Student: A phenylalanine sits in a loop of this target, a bacterial YdhG-like domain-containing protein, at the site where our nanobody is modelled.

The target is: MFAPKVRKHAPHQFVLDAIEHLSPATRPMFGCLAVYLQEKIVFILRDRPRAPQDNGLWIATTIEHHASLRRDFPNLRSIGVLGKDVTGWQILPADAPDFEEAALRACAMVEARDPRIGKIPKARRKPKSRR

The starting nanobody is: QVQLVESGGGSVQAGGSLRLSCAASGSIFSSRSTAWFRQAPGKGREGVAVIDWGAMVSDAVKGRFTISQDNAKNTLYLQMNSLKPEDTAMYYCAAEAPYFRGGDISDEKAYQYWGQGTQVTVSS

Computed backbone of the complex, before any changes:
């Protein structure tokens, strides 16, 4: 018999509260929380004791948008531990002094459908033509 | 009726590498979350690596294991480097059920399709 999960607050719950009206879907993974709007992943929320420098709000984006996003977010940076050459992910660090303001700004950008935030997961894309 | 078949397991000395493969009998991996799990003797089955948006791994294997998939070949992979004796386990390939993905994708309950496993043994 599976014991009911002890309910915990999500990592950085204020982010979920700010976008609740957009009906986000969430998926826990390895103690983090993936946040989706429709078919797109937009954020990963991380608040774990190991590697605390990687805690915060991870923005799903691509490399061509890094420079423009860094102009909007002074403390935005890449996540070195995940793989320095490929991911596209950028982090709003939880230990930055502007973290809550920056995270809420990212939420507003997602609400405005800013094309620099969000990706359709590759594992969920239909194959391009003949399979 | 989808079938998953793991291969690539074996015995290796600590510090060594292995690459696991999981062949699917149909086009299952392109449309759902996929994962590798492992089960050491006397322990529960635990998530090792998942693919959803991108790849994530458990803290225990971070920096050492990489999950990937080739949708054209219906194959899921786990590259295992810097192996340790505590990595000794039966390794299972899994794919999520085709309905809503509300649950924890590092938890085995999110997964409907399972292989029979391939043994990895790491000696010191």
């Amino acid at each position: 018999m599976f014991a009911p999960k002890v309910r915990k607050h999500a990592p950085h719950q204020f982010v979920l509260d700010a976008i609740e009206h957009l009906s986000p879907a969430t998926r826990p993974m390895f103690g983090c929380l993936a946040v989706y709007l429709q078919e797109k992943i937009v954020f990963i929320l991380r608040d774990r004791p190991r590697a605390p420098q990687d805690n915060g709000l991870w923005i799903a984006t691509t490399i061509e948008h890094h420079a423009s996003l860094r102009r909007d977010f002074p403390n935005l940076r890449s996540i070195g531990v995940l793989g320095k050459d490929v991911t596209g992910w950028q982090i709003l660090p939880a230990d930055a002094p502007d973290f809550e303001e920056a995270a809420l700004r990212a939420c507003a950008m997602v609400e405005a459908r800013d094309p620099r935030i969000g990706k359709i997961p590759k594992a969920r894309r239909k194959p391009k033509s003949r399979r | 009726q989808v079938q998953l078949v793991e291969s690539g397991g074996g015995s290796v000395q600590a510090g060594g590498s292995l690459r696991l493969s999981c062949a699917a009998s149909g086009s299952i991996f392109s449309s759902r979350s996929t994962a590798w799990f492992r089960q050491a003797p006397g322990k529960g089955r635990e998530g090792v690596a998942v693919i959803d948006w991108g790849a994530m791994v458990s803290d225990a294997v971070k920096g050492r294991f990489t999950i990937s998939q080739d949708n054209a070949k219906n194959t899921l992979y786990l590259q295992m480097n810097s192996l340790k004796p505590e990595d000794t386990a039966m390794y299972y390939c899994a794919a999520e059920a085709p309905y809503f993905r509300g649950g924890d994708i590092s938890d085995e309950k999110a997964y409907q399709y399972w292989g029979q496993g391939t043994q990895v043994t790491v000696s010191s």

How does it meet that ring?

Tutor: Numbering sequentially along each chain, the ring is target F30, and binder V50, M56, S58 and S106 lie against it. These structures and every effect on binding are computed estimates, with no experiment behind them. Each trial is compared with the working design, the best so far.

Student: What does S106I do in the binder's CDR3?

Tutor: Predicted affinity falls sharply. The serine touches target M29 and F30 and hydrogen-bonds to the F30 backbone. The variant has no reliable pose, but isoleucine is bulkier and lacks a hydroxyl, which may explain the loss.

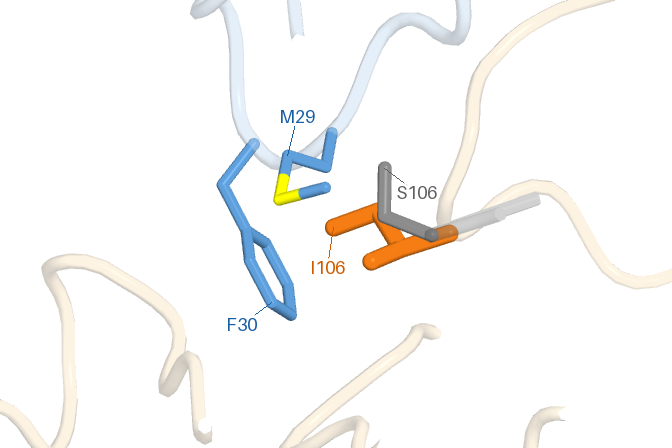
S106I overlaid on the earlier pose near M29 and F30, with the old side chain gray, the new orange and target residues blue. In every panel, a dashed line is a polar contact in that particular model; the text counts only contacts that most of the models share.

Student: And W53Y/I105V, in CDR2 and CDR3?

Tutor: The modelled interaction gets weaker. W53 rests on target I41, W89 and P121, and I105 on target R27 and M29. Both replacements are smaller, but with two swaps and an uncertain pose, neither can be singled out.

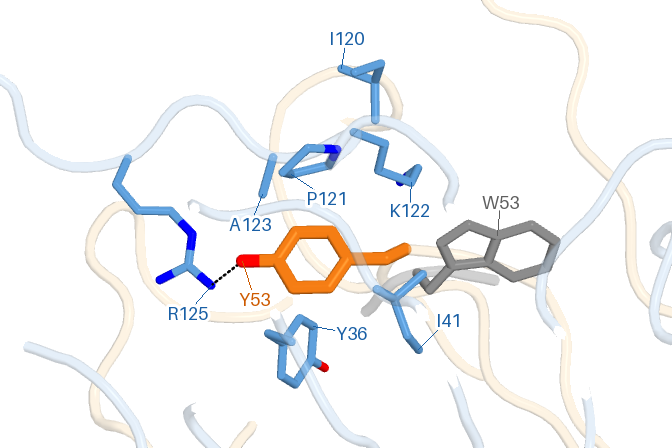
W53Y among target Y36, I41 and P121.

Student: How about D52Y in CDR2?

Tutor: Predicted affinity barely moves. The aspartate's salt bridge to target R124 gives way to packing on target R27 and Y36, with hydrogen bonds to Y36 and R124. The exchange seems roughly even, and we keep aspartate.

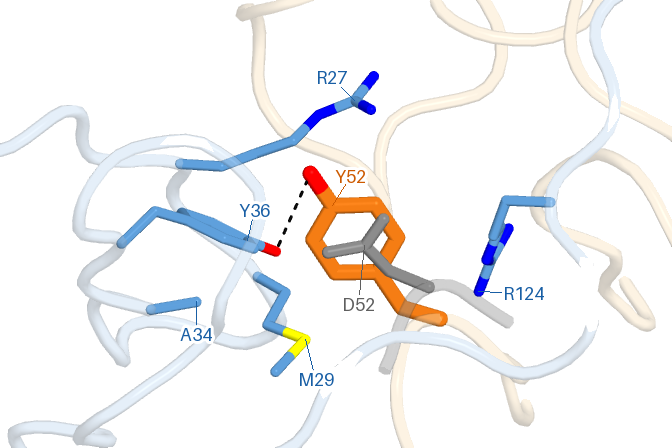
D52Y with target R27, Y36 and R124.

Student: What about S58V, also in CDR2?

Tutor: It is expected to hurt. The binder's serine sits against target F30. Valine might seem a natural partner for a ring, but perhaps its branch crowds the spot. No dependable pose emerges to check that.

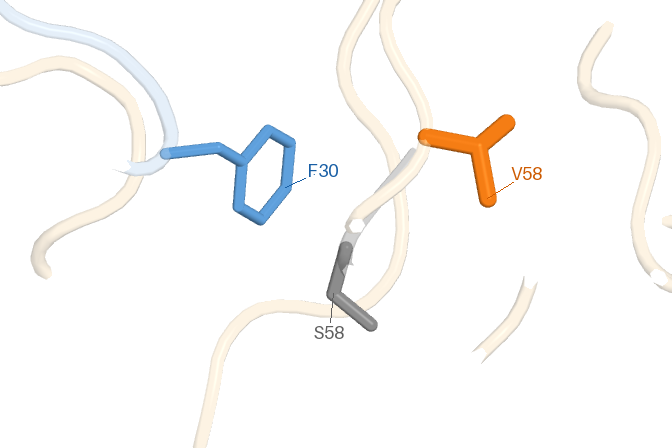
S58V overlaid on the earlier pose beside target F30.

Student: And S30I in the binder's CDR1?

Tutor: That is computed to be strongly unfavorable. The serine only grazes target K122, A123 and R125, and the variant's placement is uncertain. Such light contacts don't explain so large a loss.

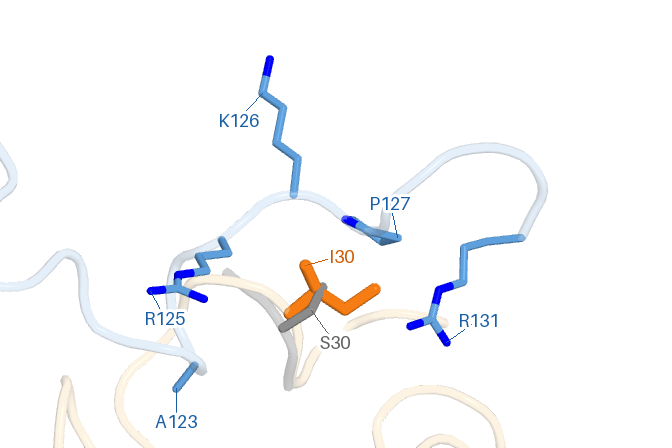
S30I overlaid on the earlier pose near target A123 and R125.

Student: What happens with D52E?

Tutor: Predicted affinity rises, so it enters the working design. The salt bridge to target R124 is replaced by a hydrogen bond to target Y36. Glutamate keeps the charge with an extra carbon of reach, which may suit this position.

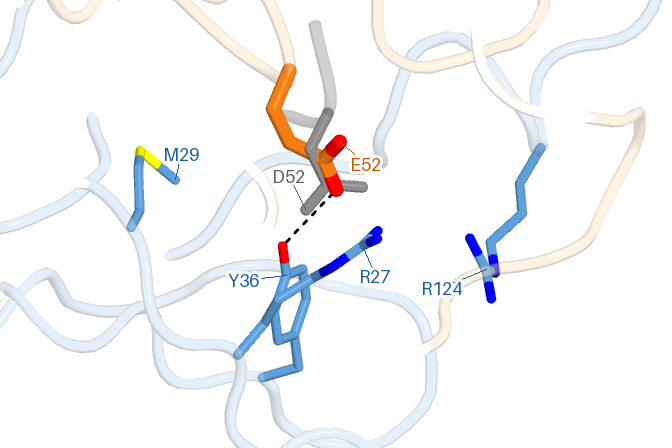
D52E with target Y36 and R124.

Student: How does G54L/G102S fare?

Tutor: The modelled interaction gets stronger, and both swaps stay. In CDR2, G54 hardly reaches target W89, whereas leucine packs against both target W58 and W89. Binder W53 also gains a hydrogen bond to target Y36. In CDR3, position 102 loses its backbone hydrogen bond to target R27. Covering the tryptophans plausibly drives the gain, though the swaps aren't separated.

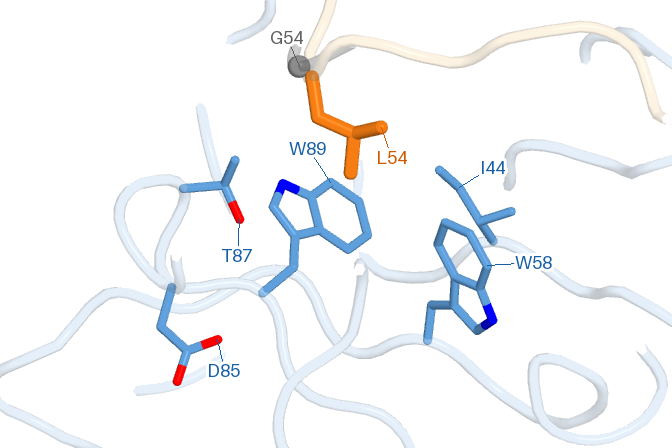
G54L beside target W58 and W89.

Student: And Y99R/I105Q, both in CDR3?

Tutor: They are computed to be about neutral, and neither is kept. Y99 lies along target R124, K126 and P127, while arginine finds no lasting partner in that positive stretch. Q105 preserves isoleucine's packing on target R27 and M29 and its backbone hydrogen bond with target P28.

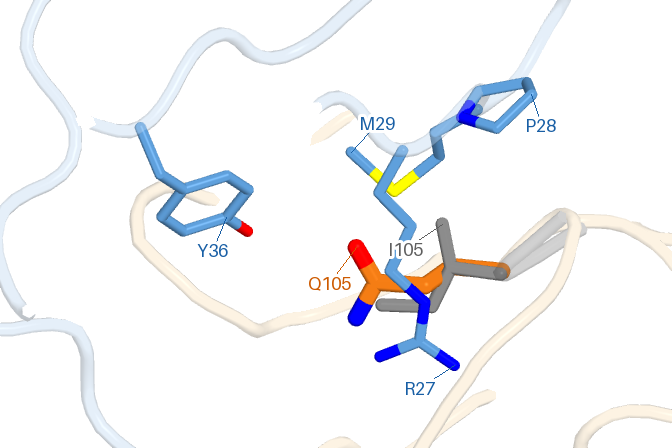
I105Q with target R27, P28 and M29.

Student: What does W53M do?

Tutor: The modelled interaction is essentially unchanged, so tryptophan stays. W53 by now touches target M29, A34, Y36, I41, I44, W89 and P121. Methionine keeps just I41 and P121 and loses the Y36 hydrogen bond. Binder L54 picks up target I44, perhaps compensating, but the contacts don't fully explain this tolerance.

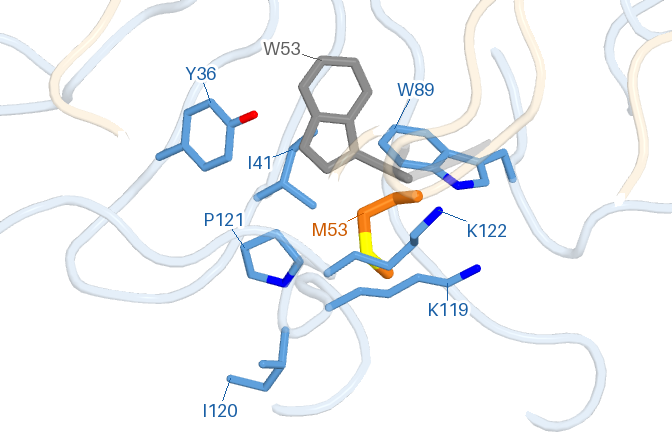
W53M among target Y36, I41, W89 and P121.

Student: How about D104M in CDR3?

Tutor: Predicted affinity falls steeply. Either side chain rests on target P28. Binder W53 loses its packing on target Y36, yet other contacts appear, so the cause is unclear. Removing a negative charge facing an arginine-rich site may contribute.

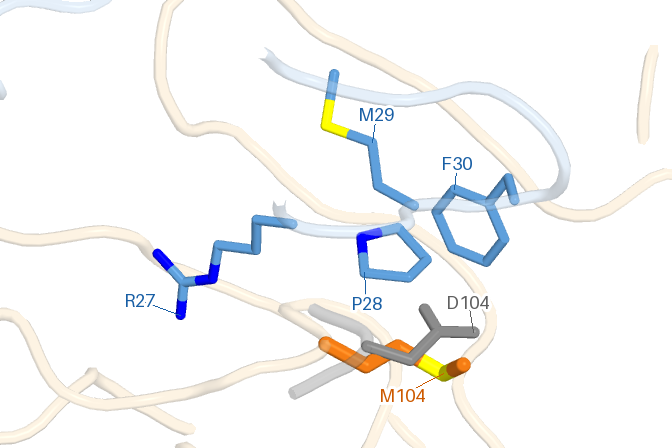
D104M near target R27 and P28.

Student: And E52G?

Tutor: This swap is computed to be unfavorable. The glutamate now leans on target K122 and hydrogen-bonds to the target A123 backbone; glycine merely brushes K122. Binder W53 also loses target Y36 and P121, suggesting that a side chain at 52 helps seat its neighbor.

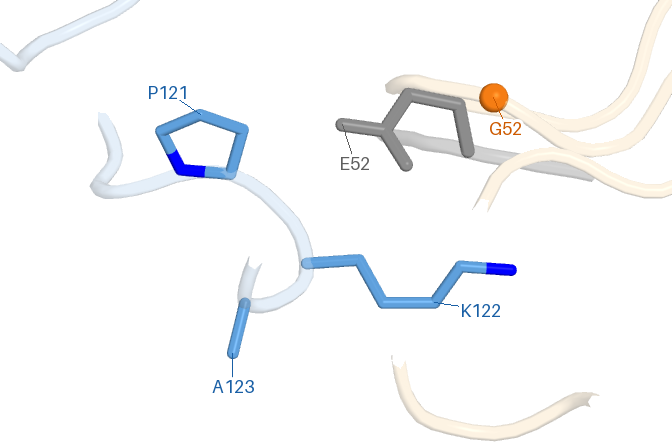
E52G near target P121, K122 and A123.

Student: What about I105F?

Tutor: It is expected to help, and joins the working design. Phenylalanine keeps the same target partners, R27 and M29, and the backbone bond with P28. Binder L54 also reaches target I44. A broad ring may cover the arginine and methionine better, though the partners alone don't show why.

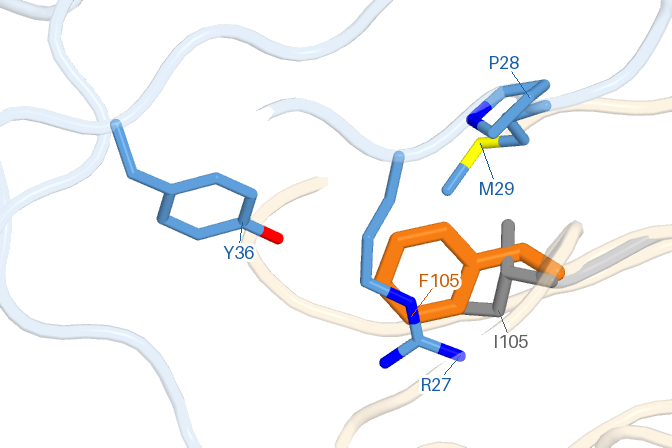
I105F with target R27, P28 and M29.

Student: How does S31T/A55K/F100W/R101S turn out?

Tutor: Predicted affinity rises, and all four carry forward. In CDR2, A55 barely meets target L82, while lysine forms a salt bridge with target D85. In CDR3, F100 has no stable partner, while tryptophan lies along target A123, R124 and R125 and bonds backbone to backbone with R124. Binder positions 31 and 101 touch only lightly, before and after. K55 and W100 look the likeliest contributors, but neither is isolated.

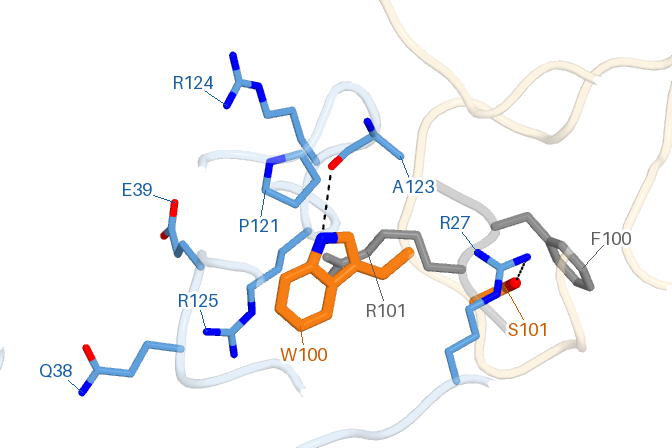
F100W and R101S near target R27, A123, R124 and R125, with the old binder overlaid on the new pose.

Student: And R32G/L54Q/S102K/S106R?

Tutor: The modelled interaction gets much weaker, with no trustworthy pose. Beforehand, R32 in CDR1 makes a backbone hydrogen bond to target K122, L54 packs among target I44, W58, L82 and W89, S102 skims target R27, and S106 bonds to the target F30 backbone. A polar residue in that hydrophobic patch could be costly, as could two long positive side chains near R27. The blame can't be divided.

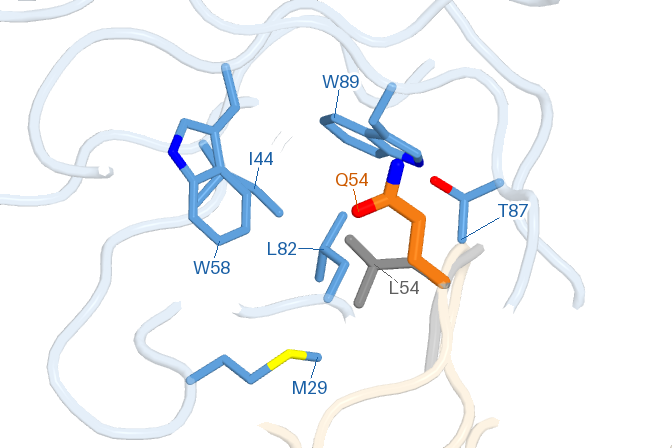
L54Q overlaid on the earlier pose among target I44, W58, L82 and W89.

Student: What comes of V50L/E52I/P98Y/W100Y?

Tutor: Together they are expected to hurt. In CDR2, L50 keeps target F30 but loses M29, and I52 trades glutamate's hold on target P121 and K122 for M29. In CDR3, Y98 spreads along target R124 to P127, where proline made a backbone bond with R124, but Y100 loses tryptophan's contacts. Binder R32, W53 and M56 each lose a contact too. The losses apparently outweigh the gains.

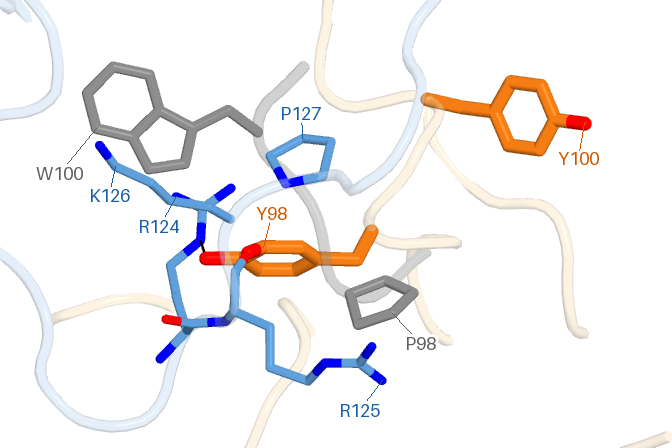
W100Y and P98Y along target R124 to P127, with the old binder overlaid on the new pose.

Student: Which design comes out on top?

Tutor: The one carrying S31T/D52E/G54L/A55K/F100W/R101S/G102S/I105F. Its predicted binding is far stronger than the start's, with a confidently modelled interface.

Its sequence is: QVQLVESGGGSVQAGGSLRLSCAASGSIFSTRSTAWFRQAPGKGREGVAVIEWLKMVSDAVKGRFTISQDNAKNTLYLQMNSLKPEDTAMYYCAAEAPYWSSGDFSDEKAYQYWGQGTQVTVSS

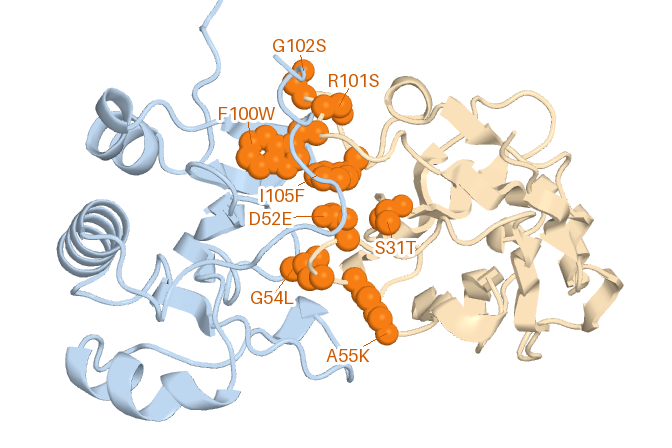
The final complex, target pale blue and binder pale orange, with side chains that differ from the start as orange spheres.

Student: So what does this target want?

Tutor: In CDR2, the predictions favor glutamate at 52, a large hydrophobe at 53 (tryptophan or methionine), leucine at 54 against the target's tryptophans, and lysine at 55 facing target D85. In CDR3, they favor tryptophan at 100 along target A123 to R125, aspartate at 104, and phenylalanine at 105 over target R27 and M29. Support for L54, K55 and W100 comes only from combined swaps. Around target F30, they favor keeping small serines at binder 58 and 106. They argue against branched hydrophobes there or at binder 30, glycine at 52, and methionine at 104.